Editing a minibinder against an HTH araC/xylS-type domain-containing protein

Target sequence: MIKQIGIERHNRTTQIINYINNNYEHDISLDVLADMFHISTYYLCREFKKNTNRTVVDYIKHTRIMNAERLFKETDKNVTEVATLTGFSNLTHFNRVFKEIAGVNPSQYKKLHTKS

Starting binder sequence: MSEEEEKREKEILEKVFRLINSFDFEDVQEAKELLEALKGLPESPEVKEIVKDAAEMLEDVYESFERERRALQ

Modelled complex:
Amino acid sequence: MIKQIGIERHNRTTQIINYINNNYEHDISLDVLADMFHISTYYLCREFKKNTNRTVVDYIKHTRIMNAERLFKETDKNVTEVATLTGFSNLTHFNRVFKEIAGVNPSQYKKLHTKS
Amino acid sequence: MSEEEEKREKEILEKVFRLINSFDFEDVQEAKELLEALKGLPESPEVKEIVKDAAEMLEDVYESFERERRALQ
């Protein structure tokens, strides 16, 4: 009974989301994800978009920024540290994505939420 | 349309999906070029559906990059 394959298949999108939530700070390869769940890259992308209305990459970006916001609120880490800890290899890209999602640039967000 | 040609088109489409889901805009541009090249070829009903899905996803990804670019201006 532990092999209730139908239950696991119904929750594949949830499992992909959980993987992203636990691994967003690393490069996430679609090939690795597809292999992990025994499906093609095409099927992975189609199913994820259908169930979430987002691409895999867009979901990762939002997850990274949500965690960047949390780090600015809970720690004194600087913008560069937060960008690295949340998986951005390029600070310019971090700044663009952060402002697009959070509405303000990271430095301003940090100032607004710093207790000191 | 031969089975060999359809197999080749599906392999190109797998590459397109990998490139569409890249954080690098140059990869997304390559995906667009590959997808446009595929639209010029005979397509089975299955390939047409995959191309349609790729085109819709590509549009969303381009809009996402455009929003990022505008956010810094």
């Amino acid at each position: 009974m532990i092999k209730q394959i139908g239950i696991e298949r119904h929750n594949r999108t949830t499992q992909i989301i959980n993987y992203i939530n636990n691994n967003y700070e690393h490069d996430i390869s679609l090939d690795v994800l597809a292999d992990m769940f025994h499906i093609s890259t095409y099927y992975l992308c189609r199913e994820f978009k259908k169930n979430t209305n987002r691409t895999v990459v867009d979901y990762i970006k939002h997850t990274r920024i949500m965690n960047a916001e949390r780090l600015f609120k809970e720690t004194d880490k600087n913008v560069t540290e937060v960008a690295t800890l949340t998986g951005f290899s390029n600070l310019t890209h971090f700044n663009r994505v952060f402002k697009e999602i959070a509405g303000v640039n990271p430095s301003q967000y940090k100032k607004l939420h710093t207790k000191s | 349309m031969s089975e060999e040609e359809e197999k080749r088109e599906k392999e190109i489409l797998e590459k397109v999906f990998r490139l569409i889901n890249s954080f690098d805009f140059e990869d997304v541009q390559e995906a667009k070029e590959l997808l446009e090249a595929l639209k010029g070829l005979p397509e089975s009903p299955e390939v047409k559906e995959i191309v349609k899905d790729a085109a819709e996803m590509l549009e969303d990804v381009y809009e996402s990059f455009e929003r990022e670019r505008r956010a810094l201006q």

The site is mostly helical. At one end, the target's Y42 and C45 meet the binder's first and third helices. A binder loop lies against the target's V57, I60 and K61, and the far end of helix 3 reaches the target's R96, V97, K99 and E100. Every structure and outcome here is computed, and none comes from an assay. Each step edits the incumbent, the best binder so far, and is compared with it.

Step 1. Does F17P reduce the binder's predicted affinity for the target? Prediction: Yes, it reduces it sharply. In helix 1, the binder's F17 rests against the target's Y42 and C45; with proline there, the binder cannot be placed reliably. Proline removes the aromatic ring and lacks the backbone NH that a helix uses for hydrogen bonding, so both packing and helix shape may suffer. The starting design remains the incumbent.

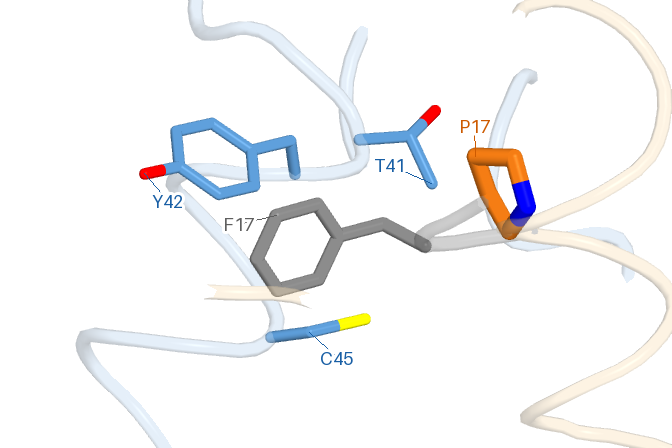
F17P near the target's T41, Y42 and C45, with the old side chain gray, the new one orange and target residues blue. In every panel, a dashed line is a polar contact in that particular model; the description keeps to bonds found in a majority of the models.

Step 2. True or false: relative to the incumbent, R67I would favor predicted binding. Prediction: False; it would strongly disfavor binding. The binder's R67, in helix 3, lies along the target's E100 and forms a salt bridge with it. Isoleucine is shorter and uncharged, and the variant has no dependable bound position. Losing the partner for that acid is a likely cause. The edit is dropped.

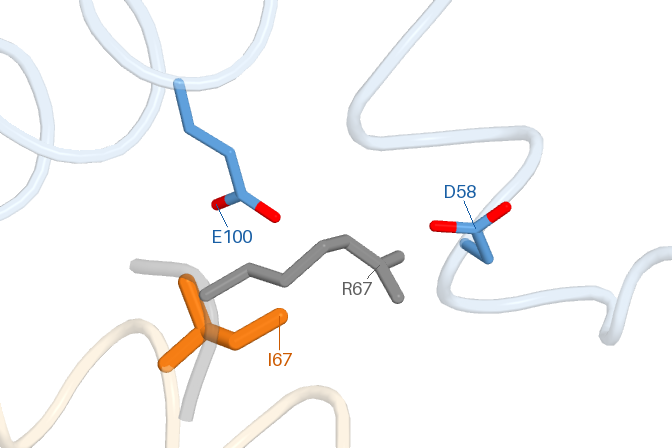
R67I with the target's D58 and E100.

Step 3. Is I50D with R67K bad news for predicted binding? Prediction: Yes, binding suffers badly. Both edits are in helix 3, where the binder's I50 touches the target's Y42 and R67 pairs with the target's E100. No trustworthy complex emerges afterward. Aspartate puts charge into a nonpolar contact, while lysine keeps the positive charge but has less reach and fewer hydrogen bond donors than arginine. Either could be responsible, and neither is kept.

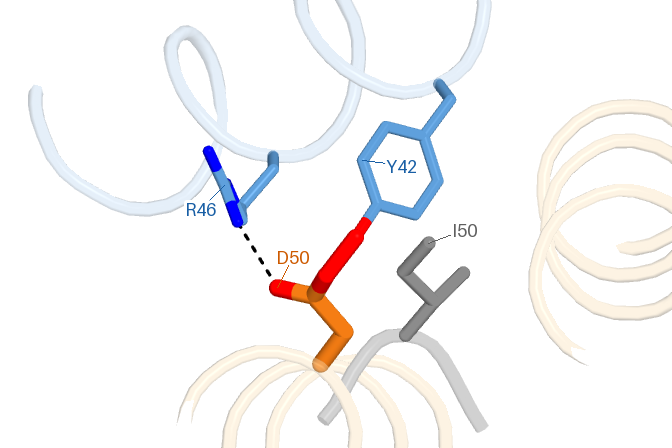
I50D beside the target's Y42 and R46.

Step 4. Does A31G lower the modelled affinity? Prediction: No, it raises it. The binder's position 31 sits in helix 2 and has no lasting contact with the target as either alanine or glycine. Removing a methyl group might let the helices settle differently, but the contacts do not explain the gain. The A31G design becomes the incumbent.

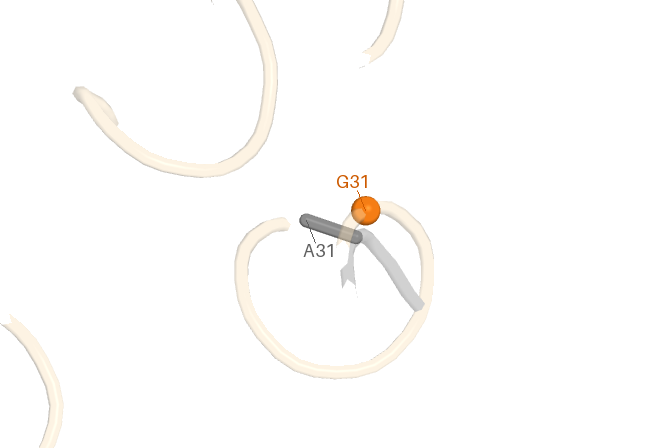
A31G, with no target residue close enough to be drawn.

Step 5. True or false: F23E, A37G and D60A together would favor predicted binding. Prediction: False; they would disfavor it greatly. The binder's loop residue F23 nestles against the target's V57, I60 and K61, and glutamate trades that packing for a salt bridge to the target's R64. In helix 3, D60A gives up a salt bridge with the target's K49, while position 37 in helix 2 stays off the interface. The binder's E68 also ends up near the target's E100, a like charge. No single edit can be blamed, and all are discarded.

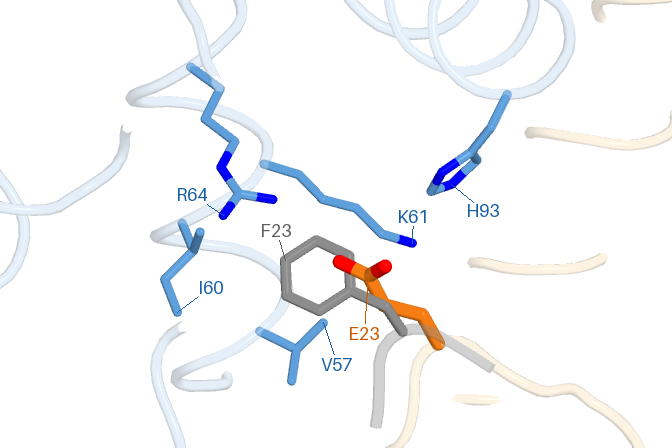
F23E among the target's V57, I60, K61, R64 and H93.

Step 6. Are F23E, A37G and I50M bad news for modelled binding? Prediction: No, they are neutral news. The binder's E23 again pairs with the target's R64, G37 stays clear, and E68 again nears the target's E100. Methionine at the binder's position 50 preserves isoleucine's contact with the target's Y42. Compared with step 5, this variant retains D60 and adds M50, and either difference could matter. The loop can evidently do without phenylalanine in this setting, but the incumbent stays.

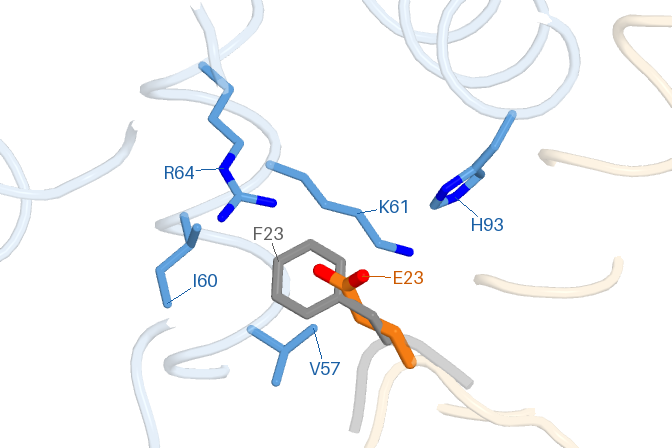
F23E with the target's V57, I60, K61, R64 and H93 around it.

Step 7. Does D60S, on its own, reduce the predicted affinity? Prediction: No, it leaves it about as is. The binder's D60 forms a salt bridge with the target's K49, which the short, neutral serine only grazes. Surface salt bridges often contribute little because water solvates the separated charges well, and that may apply here. The incumbent keeps D60.

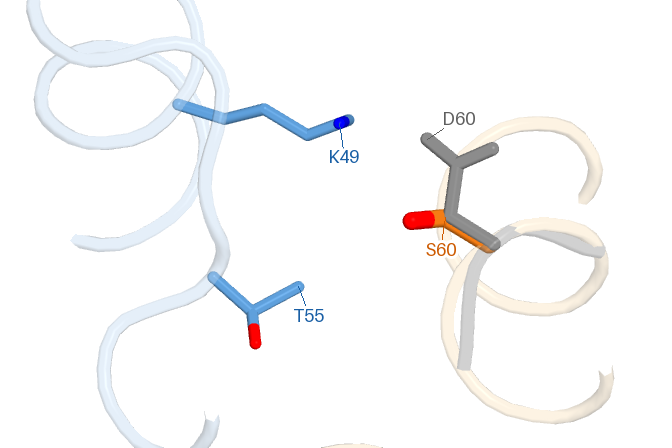
D60S near the target's K49 and T55.

Step 8. True or false: D60Q would favor predicted binding. Prediction: False; binding would be essentially unaffected. Glutamine exchanges the salt bridge to the target's K49 for a hydrogen bond to the backbone of the target's N53. Elsewhere, the binder's D53 loses its hydrogen bond and packing with the target's Y42, the binder's E14 gains contact with that tyrosine, and the binder's F17 and D53 lean on the target's R46. These changes seem to balance, and the edit is not adopted.

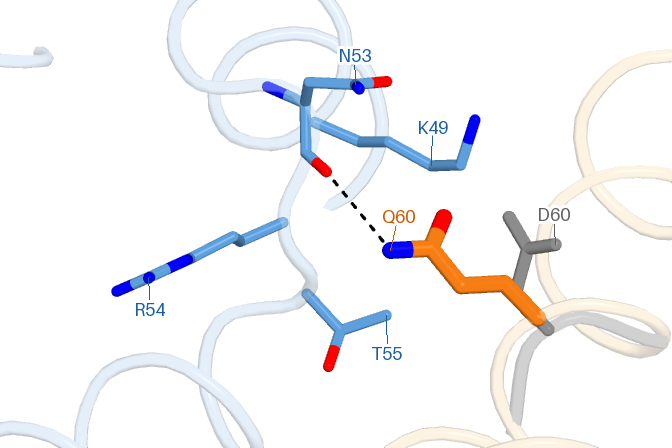
D60Q with the target's K49, N53, R54 and T55.

Step 9. Is the combination of N21Y, F23E and D53W bad news for predicted binding? Prediction: Yes, binding suffers severely. In the incumbent's loop, N21 touches the target's L30 and F23 covers the patch around the target's V57. In helix 3, the binder's D53 hydrogen bonds to the target's Y42. The variant finds no convincing placement. Since F23E is tolerated in step 6, suspicion falls on the new bulky aromatics, which may crowd the interface, though neither is tested alone. The incumbent stands.

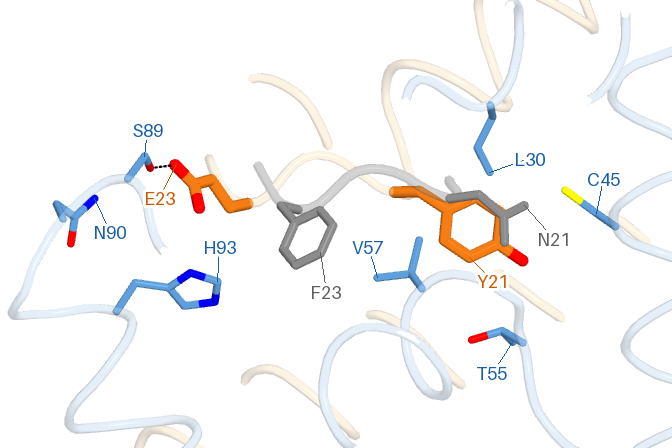
N21Y and F23E with nearby target residues, including L30, C45, V57 and H93.

Step 10. Do I50L and E68L reduce the modelled affinity? Prediction: Yes, by a wide margin. The binder's I50 adjoins the target's Y42, while its E68, late in helix 3, forms salt bridges with the target's K61 and R96 and lies against V97. After the edits, the bound arrangement is too uncertain to read. Leucine cannot pair with those basic residues, a plausible cause, although the altered branching at position 50 may also count. Both edits are set aside.

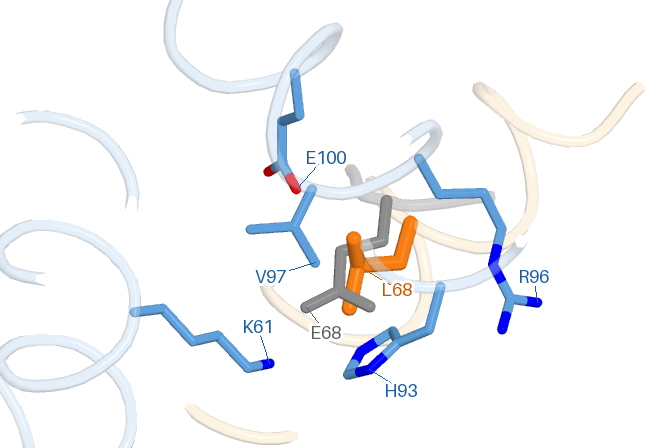
E68L among the target's K61, H93, R96, V97 and E100.

Step 11. True or false: I50M with V51A would favor predicted binding. Prediction: True. The binder's M50 keeps the contact that I50 makes with the target's Y42, and neighboring position 51 has no persistent target contact before or after. The binder's E14 gains packing against the target's Y42 while losing packing with S40 and a hydrogen bond to T41. Flexible methionine may fit the ring better, and alanine favors a helix more than valine does, but the credit cannot be divided. Both edits enter the incumbent.

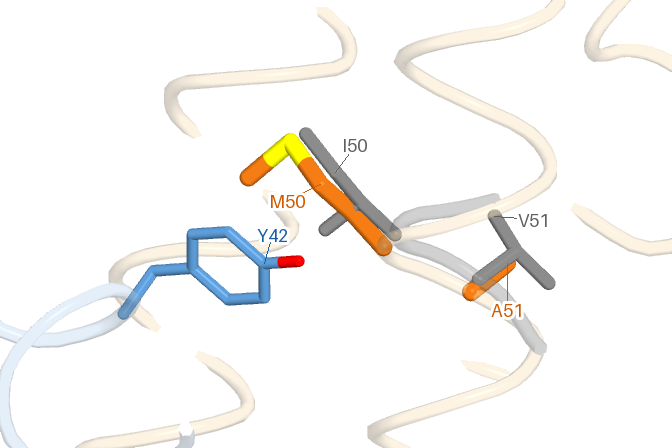
I50M and V51A beside the target's Y42.

Step 12. Are E9Q, E49Q and L72G bad news for modelled binding? Prediction: No, good news: binding rises. The binder's position 9, in helix 1, stays away from the target. Its E49, in helix 3, gives up a salt bridge to the target's R46 and, as glutamine, just brushes Y42. L72G removes packing against the target's N95 and R96, leaving a faint touch on R96. The binder's E68 gains a hydrogen bond to the target's H93 but nears E100, and its A71 loses a backbone hydrogen bond to the target's K99. With so much lost, the contacts offer no clear explanation. All three edits are carried forward.

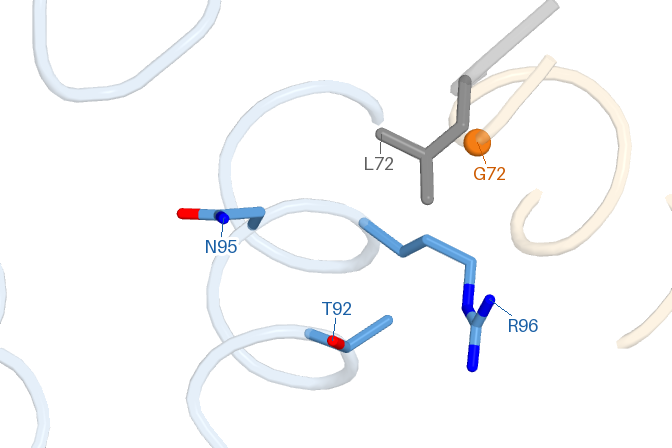
L72G near the target's T92, N95 and R96.

Step 13. Do F17Y, D60W and A71D reduce the predicted affinity? Prediction: Yes, they reduce it steeply. The binder's Y17 still meets the target's Y42 and C45, but brings a hydroxyl that may be hard to accommodate. W60 lies against the target's K49 without the former salt bridge. Near the end of helix 3, A71D loses contact with the target's K99 and sets an acid against the target's E100. Repulsion there is plausible, but the edits are not separated, and none is retained.

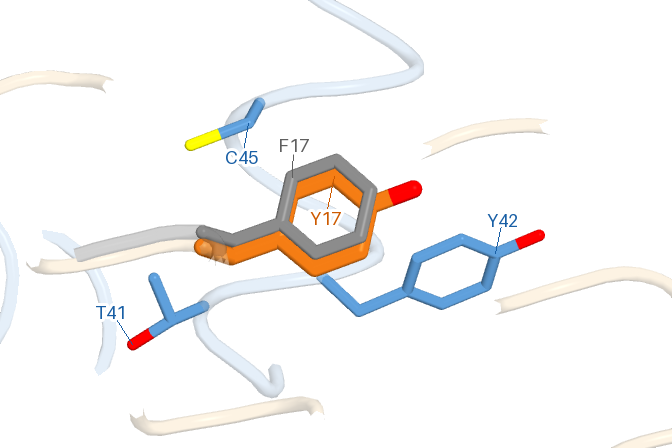
F17Y with the target's T41, Y42 and C45.

Step 14. True or false: E56D with D60S would favor predicted binding. Prediction: False; binding would hardly change. The binder's position 56, in helix 3, makes no regular target contact with either acid. S60 loses aspartate's salt bridge and most of its contact with the target's K49, again suggesting that this pairing is dispensable. The incumbent is unchanged.

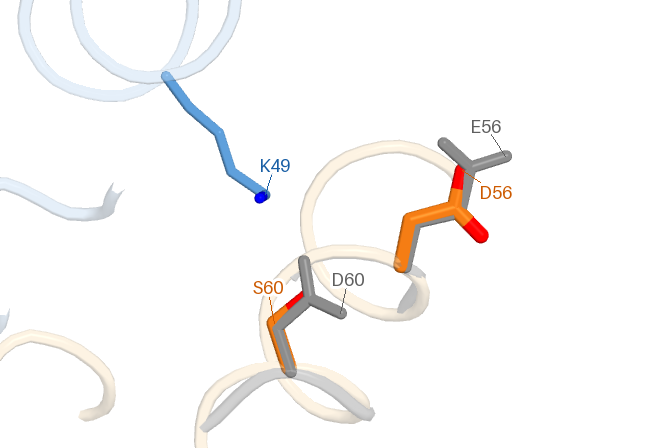
D60S and E56D with the target's K49.

Step 15. Is the set D24K, M57I and D60S bad news for modelled binding? Prediction: Yes, binding suffers. The binder's M57, midway along helix 3, spans the target's C45, K49 and T55, whereas the shorter, branched isoleucine reaches only C45. S60 merely skims the target's K49 and T55, and the binder's loop position 24 remains off the interface. Because D60S is neutral in earlier steps, lost methionine packing is the likeliest cause, though the charge reversal at 24 cannot be excluded. The variant is dropped.

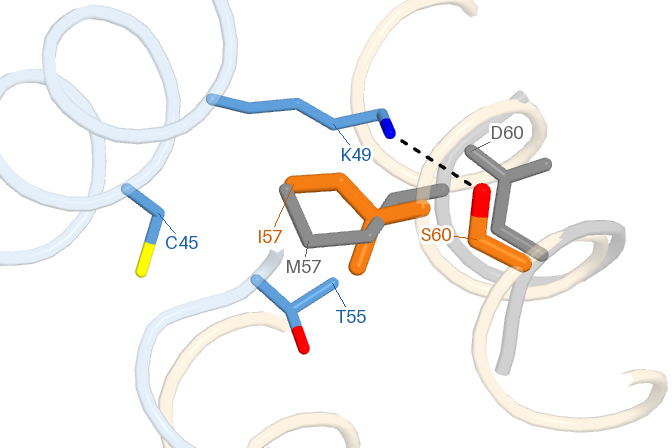
M57I and D60S near the target's C45, K49 and T55.

Step 16. Does E68F reduce the predicted affinity? Prediction: Yes, it reduces it. The binder's E68 has a salt bridge to the target's K61 and a hydrogen bond to H93. Phenylalanine forfeits both, though it lies against the target's H93, R96 and V97 and removes the like charge near E100. The binder's N21 also gains contact with the target's C45. The polar bonds appear to be worth more than these gains, which fits the result with leucine in step 10. E68 stays.

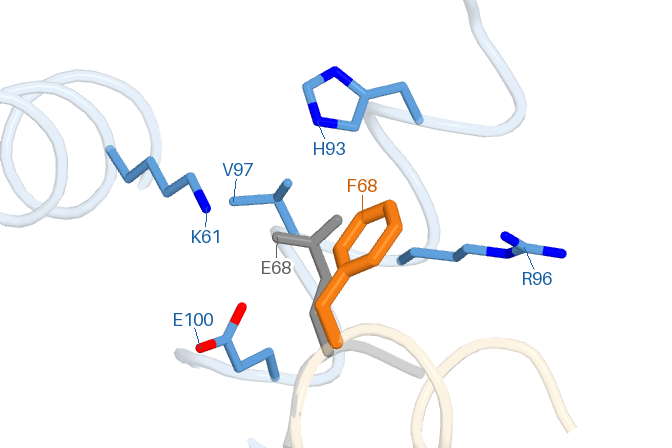
E68F among the target's K61, H93, R96, V97 and E100.

Step 17. True or false: E33A, E56D and E63A would favor predicted binding. Prediction: False; binding would stay about the same. The binder's position 33, in helix 2, and positions 56 and 63, in helix 3, do not engage the target consistently before or after. The binder's E68 is no longer close to the target's E100, with no evident benefit. These acids seem to contribute little, and the incumbent holds.

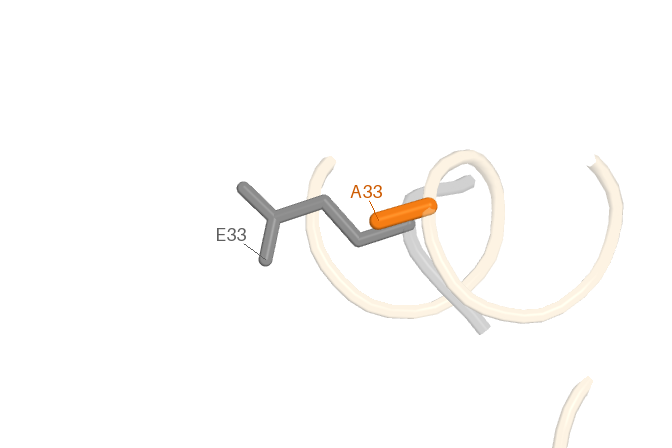
E33A, with no target residue near enough to be shown.

Step 18. Is V61A bad news for modelled binding? Prediction: No, it is neutral news. The binder's V61, in helix 3, has only a glancing contact with the target's T55, which alanine loses. The binder's D60 also stops resting against the target's K49. Both contacts are probably marginal, and the edit is not taken up.

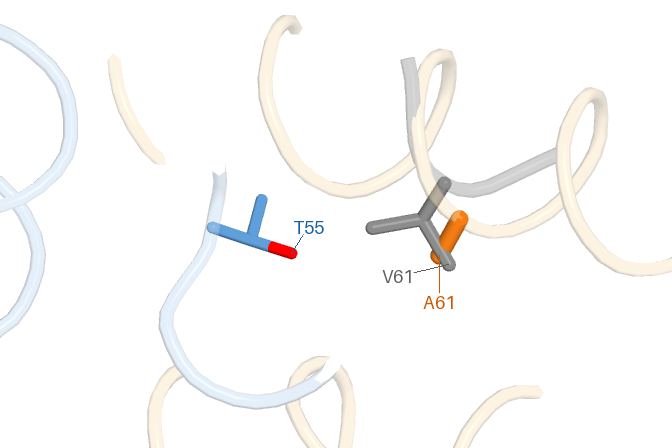
V61A beside the target's T55.

Step 19. Does D60S alone reduce the predicted affinity of the present incumbent? Prediction: No, it leaves it much as is. Serine once more gives up the salt bridge and keeps only slight contact with the target's K49, while the binder's A71 regains its backbone hydrogen bond to the target's K99. The result matches step 7 in a different background, and the incumbent remains.

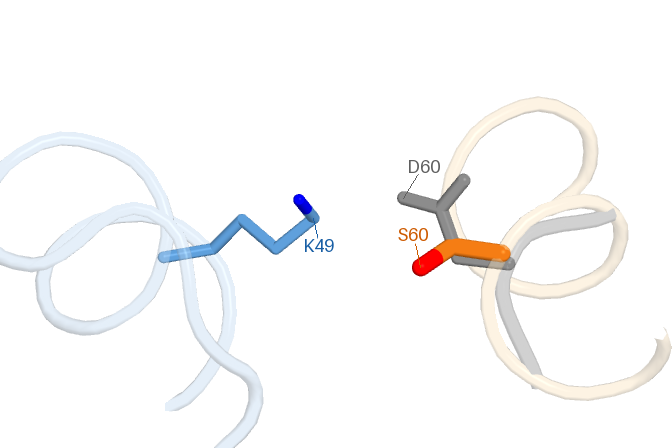
D60S next to the target's K49.

The best design overall is the one from step 12, carrying E9Q, A31G, E49Q, I50M, V51A and L72G. It is predicted to bind far better than the start, and its interface is modelled with confidence.

Final binder sequence: MSEEEEKRQKEILEKVFRLINSFDFEDVQEGKELLEALKGLPESPEVKQMAKDAAEMLEDVYESFERERRAGQ

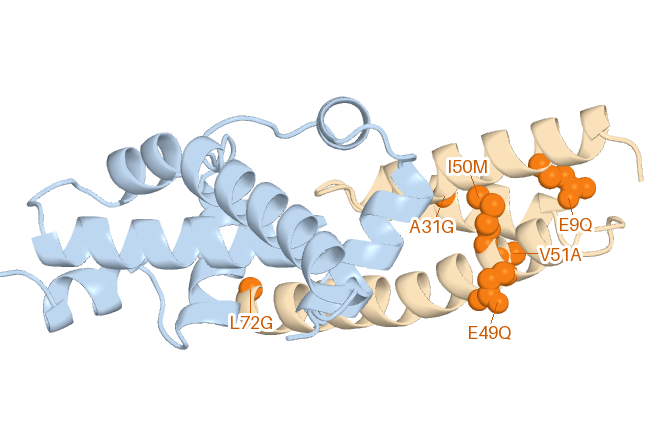
The whole final complex, with the target pale blue, the binder pale orange and side chains that differ from the start as orange spheres.

The predictions favor a binder that surrounds the target's Y42 and C45 with nonpolar side chains: phenylalanine at 17, methionine at 50 and, by inference, a long methionine at 57. In the best design, the binder's E14 and D53 add hydrogen bonds around that tyrosine, and its R18 pairs with the target's D31, though none of these is tested alone. At the other end, the predictions favor complementary charges, with the binder's R67 facing the target's E100 and its E68 reaching the target's K61 and H93.

The binder's position 60 accepts aspartate, serine or glutamine, and 61 accepts alanine. Its F23 covers a largely nonpolar patch, yet glutamate is tolerated there in one combination. Some predicted gains come with smaller side chains off the interface, at 31 and possibly 51, for reasons the contacts do not reveal.

The clearest things to avoid in the binder are proline at 17 and nonpolar replacements for R67 or E68. Acids at 50 or 71, bulky aromatics at 21, 53 or 60, tyrosine at 17 and isoleucine at 57 also call for caution, although each appears only alongside other edits in designs predicted to bind less well.